# A nanobody against UreD

The target is UreD from Sciscionella, an accessory protein involved in urease maturation; the sequence used may cover only one domain. The site takes in a helix near the C-terminus, the tail after it and neighbouring strands and loops.

Target sequence: MRAEASITARPGALHWSEQPPLTVRRTGSDRCHLVASAGGPLGGDELALSLQVQERPLTFATTAATVVQPGPGPARFRVRAELRDACLNWHAGHTVICADADYRADFAIALTGASRLCLRESLSLGRHGEPGGVARTRIRITVDGAPLLDQQTVLDGADPALCGPAGTAGMRFLSTAVLVGHGDLAIPPATERFAALPLEGPGMQILALGETGRAAEQAIDNALTCVFTKTDPP

Starting nanobody: QVQLQESGGGLVQAGGSLRLSCAASGYTFSIFEMGWYRQAPGKEREFVAAINRNGFRVYADSVKGRFTISRDNAKNTVYLQMNSLKPEDTAVYYCAARLDPFDLTRYWGQGTQVTVSS

Folding the sequences together gives this model.
Amino acid sequence: MRAEASITARPGALHWSEQPPLTVRRTGSDRCHLVASAGGPLGGDELALSLQVQERPLTFATTAATVVQPGPGPARFRVRAELRDACLNWHAGHTVICADADYRADFAIALTGASRLCLRESLSLGRHGEPGGVARTRIRITVDGAPLLDQQTVLDGADPALCGPAGTAGMRFLSTAVLVGHGDLAIPPATERFAALPLEGPGMQILALGETGRAAEQAIDNALTCVFTKTDPP
Amino acid sequence: QVQLQESGGGLVQAGGSLRLSCAASGYTFSIFEMGWYRQAPGKEREFVAAINRNGFRVYADSVKGRFTISRDNAKNTVYLQMNSLKPEDTAVYYCAARLDPFDLTRYWGQGTQVTVSS
């Protein structure tokens, strides 16, 4: 199945188009949710989202946990976002990568002017008691046309080095955040389950592991509270 | 609409204690980050303390160890317990709320005066 949705946000205007199973709902003046019908992407689905945000904030979220199941090919999710003097808060809900699933996400995000980004994702490798499938995420970010980040991450739930006793040992939940354009941010200290890393430009990437999805997401929330409360003007 | 009302300010001697309260209405309190800010005469408003929806607490260095922020979600109230008060703590104290630490817009109360005499 192939489907596309697009959102255009400007001062005084928020418009979208959608194709089933993608549904966009406005849930606030600056907040939209993506609602996918029935169980999230199956293997072989190709879903695309385009965002154009200009001179305003937009929060874009998902409404429920997404479950990626195996199918005749990889499940693909592609996001293209263009920010012009705009702020995008992307808060994807929890994504479960079932056994034998092949999930591929591709984010291409261009920031121009006084733009800012917070890109959050949460993943689970498998349901309870099963090995996870494979998640491949690529994130490409440019700032005023210059590359800031081009990163590909592969999480393989069957990889003993990643998920076995010598790896994450029962911590199959990963939450991440990428922050761009927020000025100089204090870097929180690392722990066994948490790291914050500066980018080669105005940005930071944060990673957290958890024994539950809630624990991994709470670690990101707490880090963001620390970073933004101390460094943002009132 | 979000409404915040502070109470518990007043005059206290140095070394004394006060407890501020902020009653909230007009939103789902339990999912908001709550905070306290203060503004002394002739100064910019500054961060004092915050508590997020998970109960994680952050303090300004100038108050760490002396002030404690807490919340009671059943009463839609956030508190600031201020101990070992100093004359430099004299300010108008504001309660603040925001839904997401990334959102730069905060809702503000009207403020309550705290005066610490030497």

Every structure and binding outcome here is computed, and none is measured. Residues are numbered sequentially along each chain, not by an antibody scheme. Each variant carries substitutions in the nanobody and is compared with the template, the best design up to that point.

## CDR2 and CDR3 along the helix

The first variant combines N52P and D103L. In CDR2, Asn52 hydrogen-bonds to UreD's Asn222 and Thr225, while Asp103 in CDR3 has no steady partner. The variant ranks far worse, with no reliable binding position. Proline cannot reproduce the amide's hydrogen bonds and may distort the loop, though D103L could also contribute.

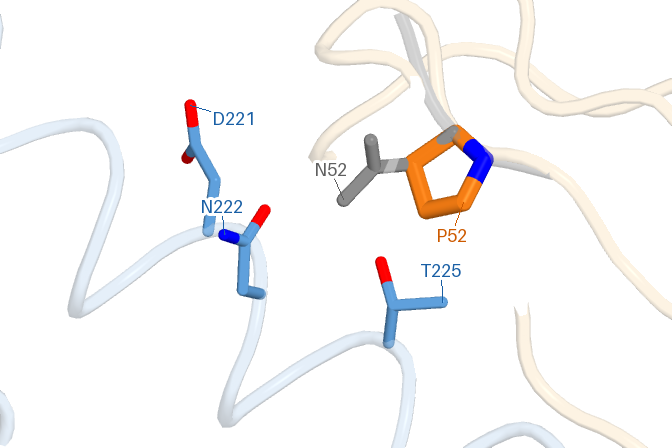
N52P laid onto the template's pose near UreD's Asp221, Asn222 and Thr225, with the old side chain gray, the new one orange and the target blue. Here and below, any dashes link polar atoms that lie close in one sampled model; the description keeps to bonds found in a majority of the models.

F56Q and R98T come next. Phe56 in CDR2 rests against the target's Asn222, and Arg98 in CDR3 hydrogen-bonds to its Thr229 and pairs with its Asp232. This variant falls far behind in the prediction and has no dependable placement. Losing the ring, the charge or both may be responsible.

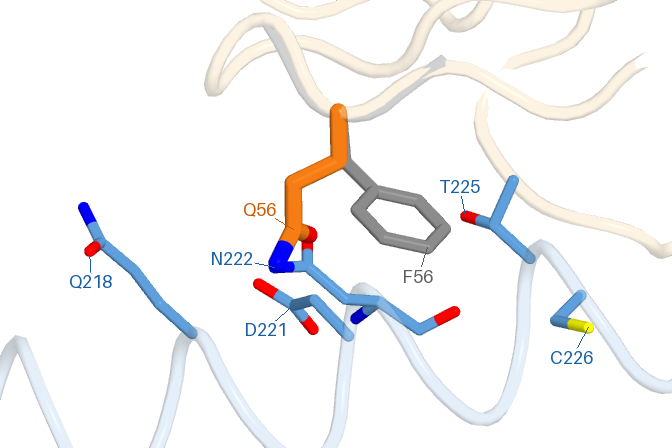
F56Q laid onto the template's pose beside UreD's Asn222, Thr225 and Cys226.

## CDR3 between the strands and the helix

F102Y adds a hydroxyl to a CDR3 ring that lies against UreD's Asn89, Cys118 and Phe228. It ranks better and becomes the template. Tyr102 keeps those contacts and hydrogen-bonds to the target's His182 and Leu117 backbone, so the hydroxyl probably anchors a ring that already fits. The nanobody's Asp100 also gains a salt bridge to UreD's Arg120.

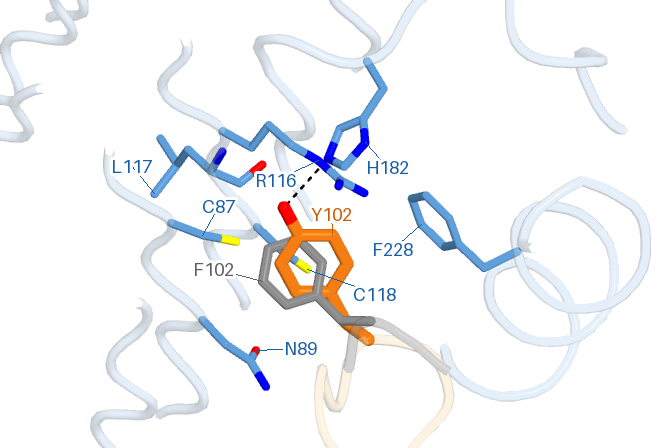
F102Y among UreD's Asn89, Leu117, Cys118, His182 and Phe228.

Another variant joins V58D, R98W and Y102V. Val58 in CDR2 touches the target's Lys230, Arg98 binds its Thr229 and Asp232, and Tyr102 sits as just described. The prediction comes out about level, and the template stays. Asp58 forms a salt bridge with UreD's Lys230, Trp98 leans on its Thr229, and Val102 retains packing without the hydrogen bonds. Gains and losses may cancel.

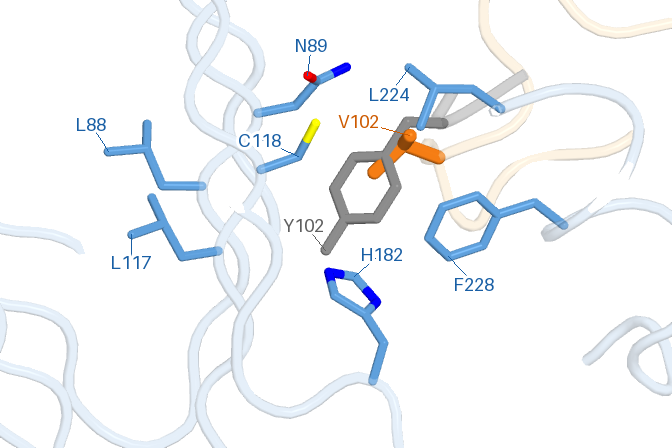
Y102V with UreD's Asn89, Cys118, His182 and Phe228.

Y59W, R98E and L99F are made together. The backbone of Tyr59 in CDR2 hydrogen-bonds to UreD's Lys230, Arg98 pairs with its Asp232, and Leu99 in CDR3 only grazes its Arg31. The result ranks far worse, without a trustworthy pose. Glu98 might be repelled by the target's Asp232, but the added rings could be at fault too.

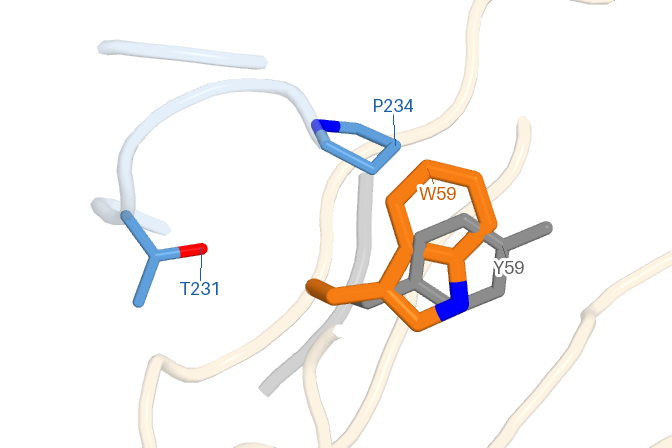
Y59W near UreD's Thr231 and Pro234.

## The ends of the helix and the loop between

N54Y replaces a CDR2 residue that touches UreD's Gln218 and hydrogen-bonds to its Asn222. The rank is essentially unchanged, so the template stands. Tyr54 spreads over the target's Arg214, Gln218 and Asp221, but the hydrogen bond goes, as does the salt bridge from the nanobody's Arg53 to Asp221. This looks like an even trade.

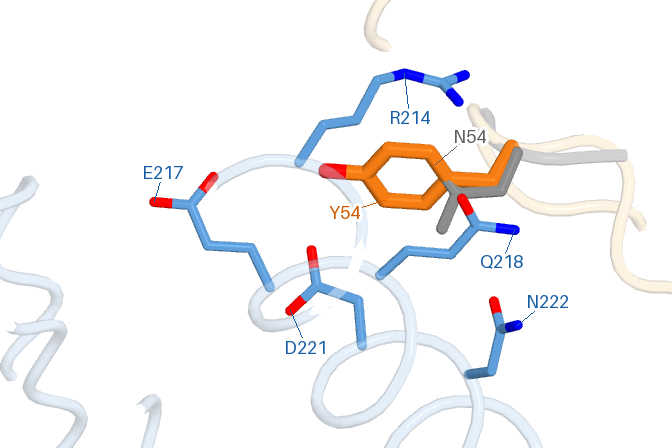
N54Y beside UreD's Arg214, Gln218, Asp221 and Asn222.

With V58E and R98F, the residues replaced are again those touching the target's Lys230 and its Thr229 and Asp232, respectively. The variant comes out far behind in the prediction. Glu58 pairs with UreD's Lys230 and Phe98 meets its Thr229, but the nanobody's Arg53 and Asp100 lose their salt bridges and Tyr102 its bond to the target's backbone. The local contacts resemble those of Asp58 and Trp98 earlier, so they do not explain the drop.

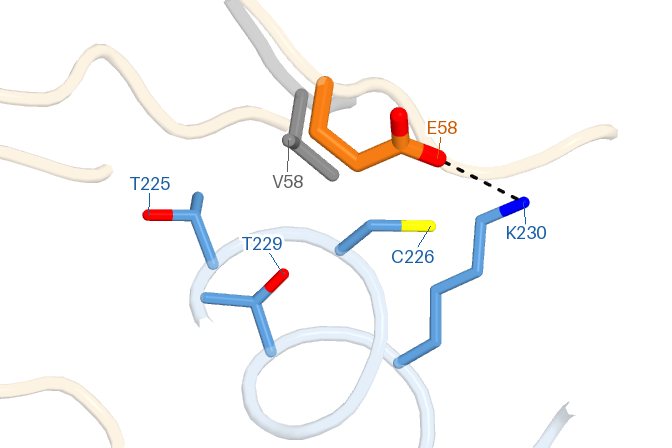
V58E near UreD's Cys226, Thr229 and Lys230.

D100P and D103S remove CDR3 aspartates that, in this template, form salt bridges with UreD's Arg120 and Arg31, respectively. The pair ranks worse. Neither new residue finds a steady partner, and the pose shifts. These positively charged strands seem to favor acidic partners, although the substitutions cannot be judged separately.

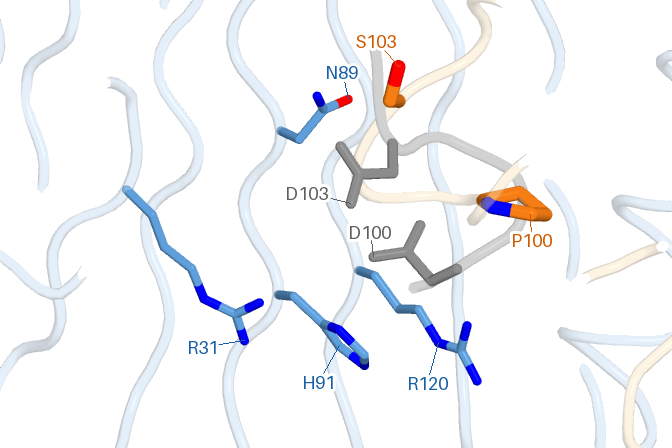
D100P and D103S with UreD's Arg31, Asn89, His91 and Arg120.

N54Y returns alongside F29S and P101S. Phe29 in CDR1 has no steady contact, Asn54 meets the target's Gln218 and Asn222, and Pro101 in CDR3 rests on its Leu224. This variant comes out ahead in the prediction, and all three substitutions enter the template. In a shifted pose, Tyr54 hydrogen-bonds to UreD's Asp221, the Ser101 backbone bonds to its Arg120, and Asp100 pairs with its Arg31. Ser29 stays out of contact. Since N54Y alone is neutral, the gain probably needs one or both serines, perhaps to let the loops resettle.

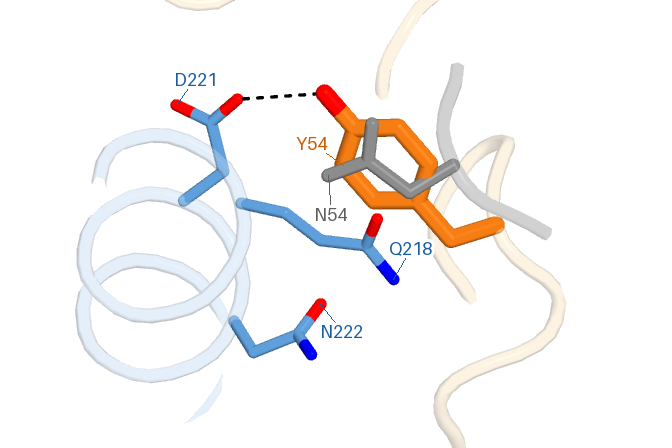
N54Y with UreD's Gln218, Asp221 and Asn222.

## CDR3 on the strands

Y102P and L104P both alter CDR3. After the shift, Tyr102 lies against UreD's Arg31 and His91, and Leu104 against its Cys118 and Phe228. The variant ranks better, and both prolines are carried forward. Pro102 nestles among the target's Asn89, His91, Cys118 and Arg120, Pro104 meets its His182 and Phe228, and Asp100 gains a hydrogen bond to its His91. Prolines restrict the backbone, so together they may hold the loop in a shape that fits.

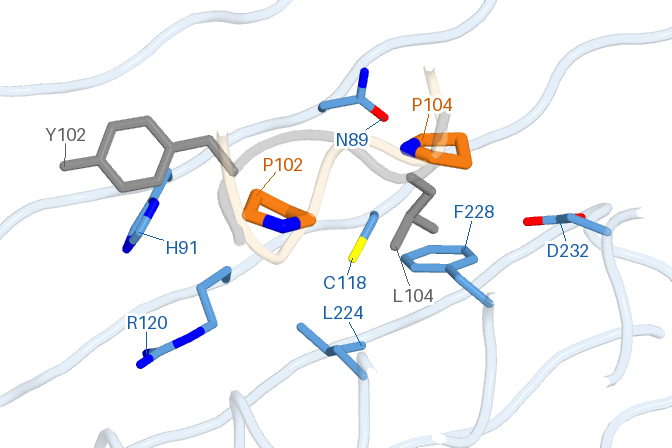
Y102P and L104P with UreD's Asn89, His91, Cys118, Arg120 and Phe228.

D103E lengthens a side chain that now hydrogen-bonds to the target's Thr59 and Asn89. The design ranks far worse. Glu103 gives up those bonds for a salt bridge with UreD's Arg31, and Glu33 in CDR1 loses its bond to the target's Thr225. With charge unchanged, aspartate's shorter reach is probably what suits this pose.

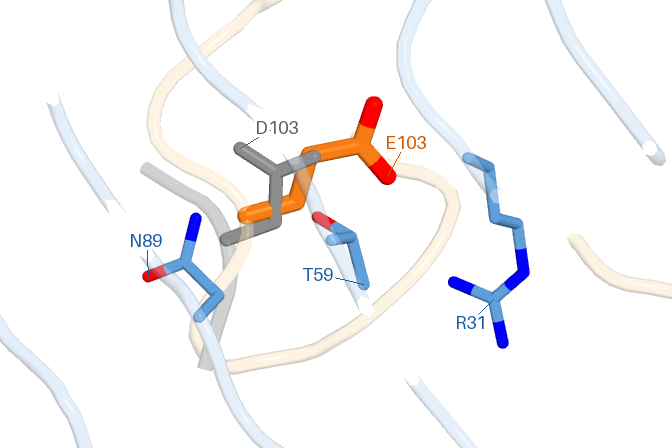
D103E near UreD's Arg31, Thr59 and Asn89.

E33S, N52Y and D103Y each replace a hydrogen-bonding residue: Glu33 binds UreD's Thr225, Asn52 its Asn222 and Thr225, and Asp103 its Thr59 and Asn89. The prediction puts this variant far behind and cannot place it reliably. Disrupting polar contacts on both helix and strands is a likely cause, with no single substitution isolated.

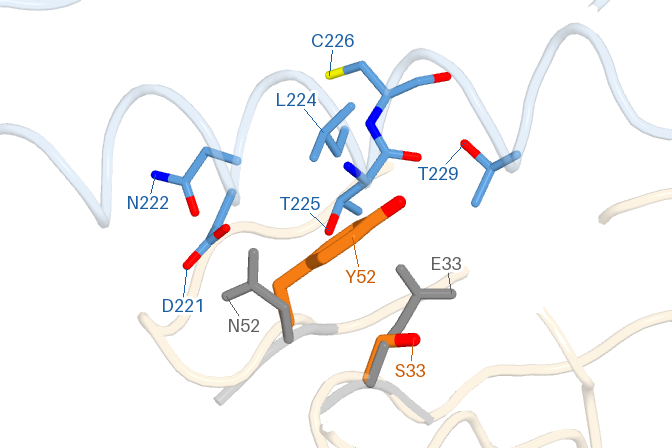
N52Y and E33S laid onto the template's pose near UreD's Asn222 and Thr225.

P102K changes the proline seated among the target's Asn89, His91, Cys118 and Arg120. It ranks far worse. Lys102 keeps only Asn89 and brings its positive charge near UreD's Arg31, while Asp100 loses the target's His91 and Asp103 its Thr59. Repulsion and a looser loop plausibly both contribute.

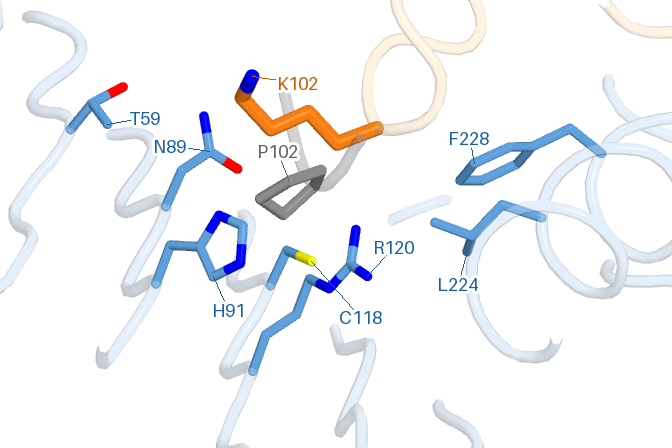
P102K with UreD's Thr59, Asn89, His91, Cys118 and Arg120.

## Packing on the helix and beside it

F56Y is paired with P104A. Phe56 covers UreD's Asn222, Thr225 and Cys226, and Pro104 touches its His182 and Phe228. The variant comes out far behind in the prediction. The pose moves, Tyr56 loses the target's Cys226, Ala104 has no steady contact, and Glu33 and Asp100 lose hydrogen bonds. Alanine may be too small or flexible here, or the added hydroxyl poorly accommodated.

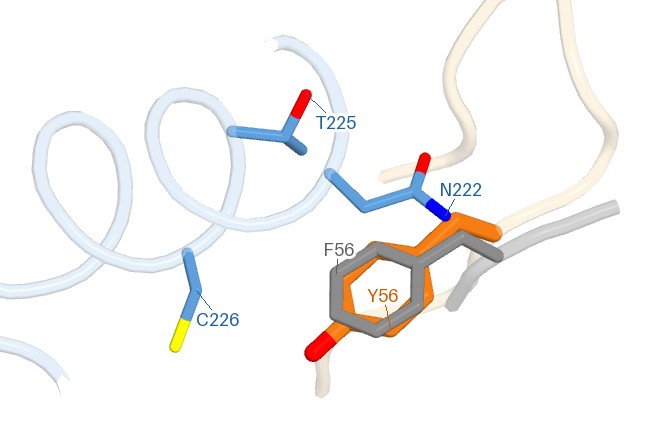
F56Y beside UreD's Asn222, Thr225 and Cys226.

F56S and P102L replace that same ring on the helix and the proline against the target's strands. Together they rank worse. Ser56 reaches only UreD's Asn222, while Leu102 still touches its His91, Cys118 and Arg120. Asp100 and Asp103 lose the same partners as with P102K, suggesting that Pro102 positions its neighbours, though the lost ring may also matter.

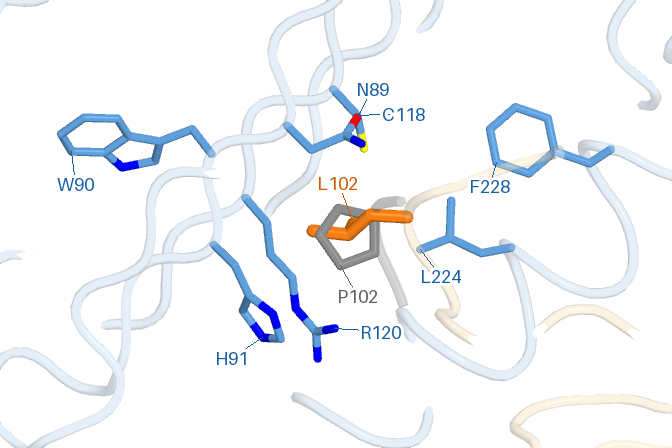
P102L among UreD's Asn89, His91, Cys118 and Arg120.

Y54R, F56L and P104I alter the residues touching, respectively, the target's Gln218 and Asp221, its helix around Thr225, and its His182 and Phe228. This variant ranks worse, and the template is kept. In a shifted pose, Arg54 pairs with UreD's Asp221 but approaches its Arg214, Leu56 loses the target's Cys226, and Ile104 merely brushes a different patch. The new salt bridge apparently cannot offset the repulsion and displaced CDR3.

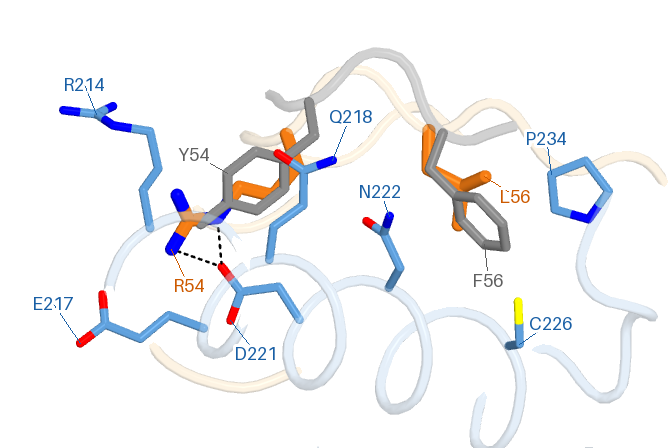
Y54R and F56L with UreD's Arg214, Asp221, Asn222 and Cys226.

## The resulting interface

The best design carries F29S, N54Y, P101S, F102P (by way of tyrosine) and L104P. It ranks far better than the start, with a confidently predicted interface.

Final nanobody: QVQLQESGGGLVQAGGSLRLSCAASGYTSSIFEMGWYRQAPGKEREFVAAINRYGFRVYADSVKGRFTISRDNAKNTVYLQMNSLKPEDTAVYYCAARLDSPDPTRYWGQGTQVTVSS

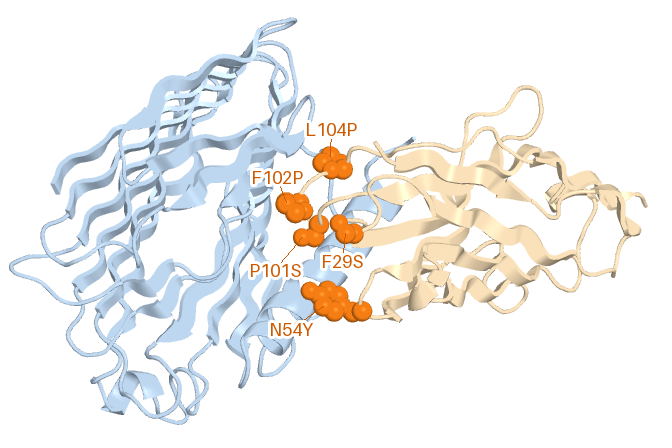
The final complex, with UreD pale blue, the nanobody pale orange and side chains that differ from the start as orange spheres.

## What UreD wants from a binder

Along the helix, the predictions favor polar side chains framed by rings. The nanobody's Glu33 and Asn52 hydrogen-bond around UreD's Asn222 and Thr225, with Phe56 lying alongside and Tyr54 and Ser101 bonding to its Asp221. Arg98 packs against the target's Phe228, and framework residues Arg45, Phe47 and Trp108 cover its Thr229 and Pro234. Support for these positions comes mostly from contacts and combined substitutions.

On the strands, the predictions favor an acidic, constrained CDR3: Asp100 for UreD's Arg31 and His91, a short Asp103 for its Thr59 and Asn89, and prolines at 102 and 104 for close packing. The preference at 102 depends on context, since tyrosine beats phenylalanine in the earlier pose.

The clearest things to avoid are lysine at 102 and a longer acid at 103. Every variant that replaces Asn52 or Phe56 also falls behind, though always with other substitutions. A new salt bridge is not enough to improve predicted binding when it costs well-placed hydrogen bonds and packing.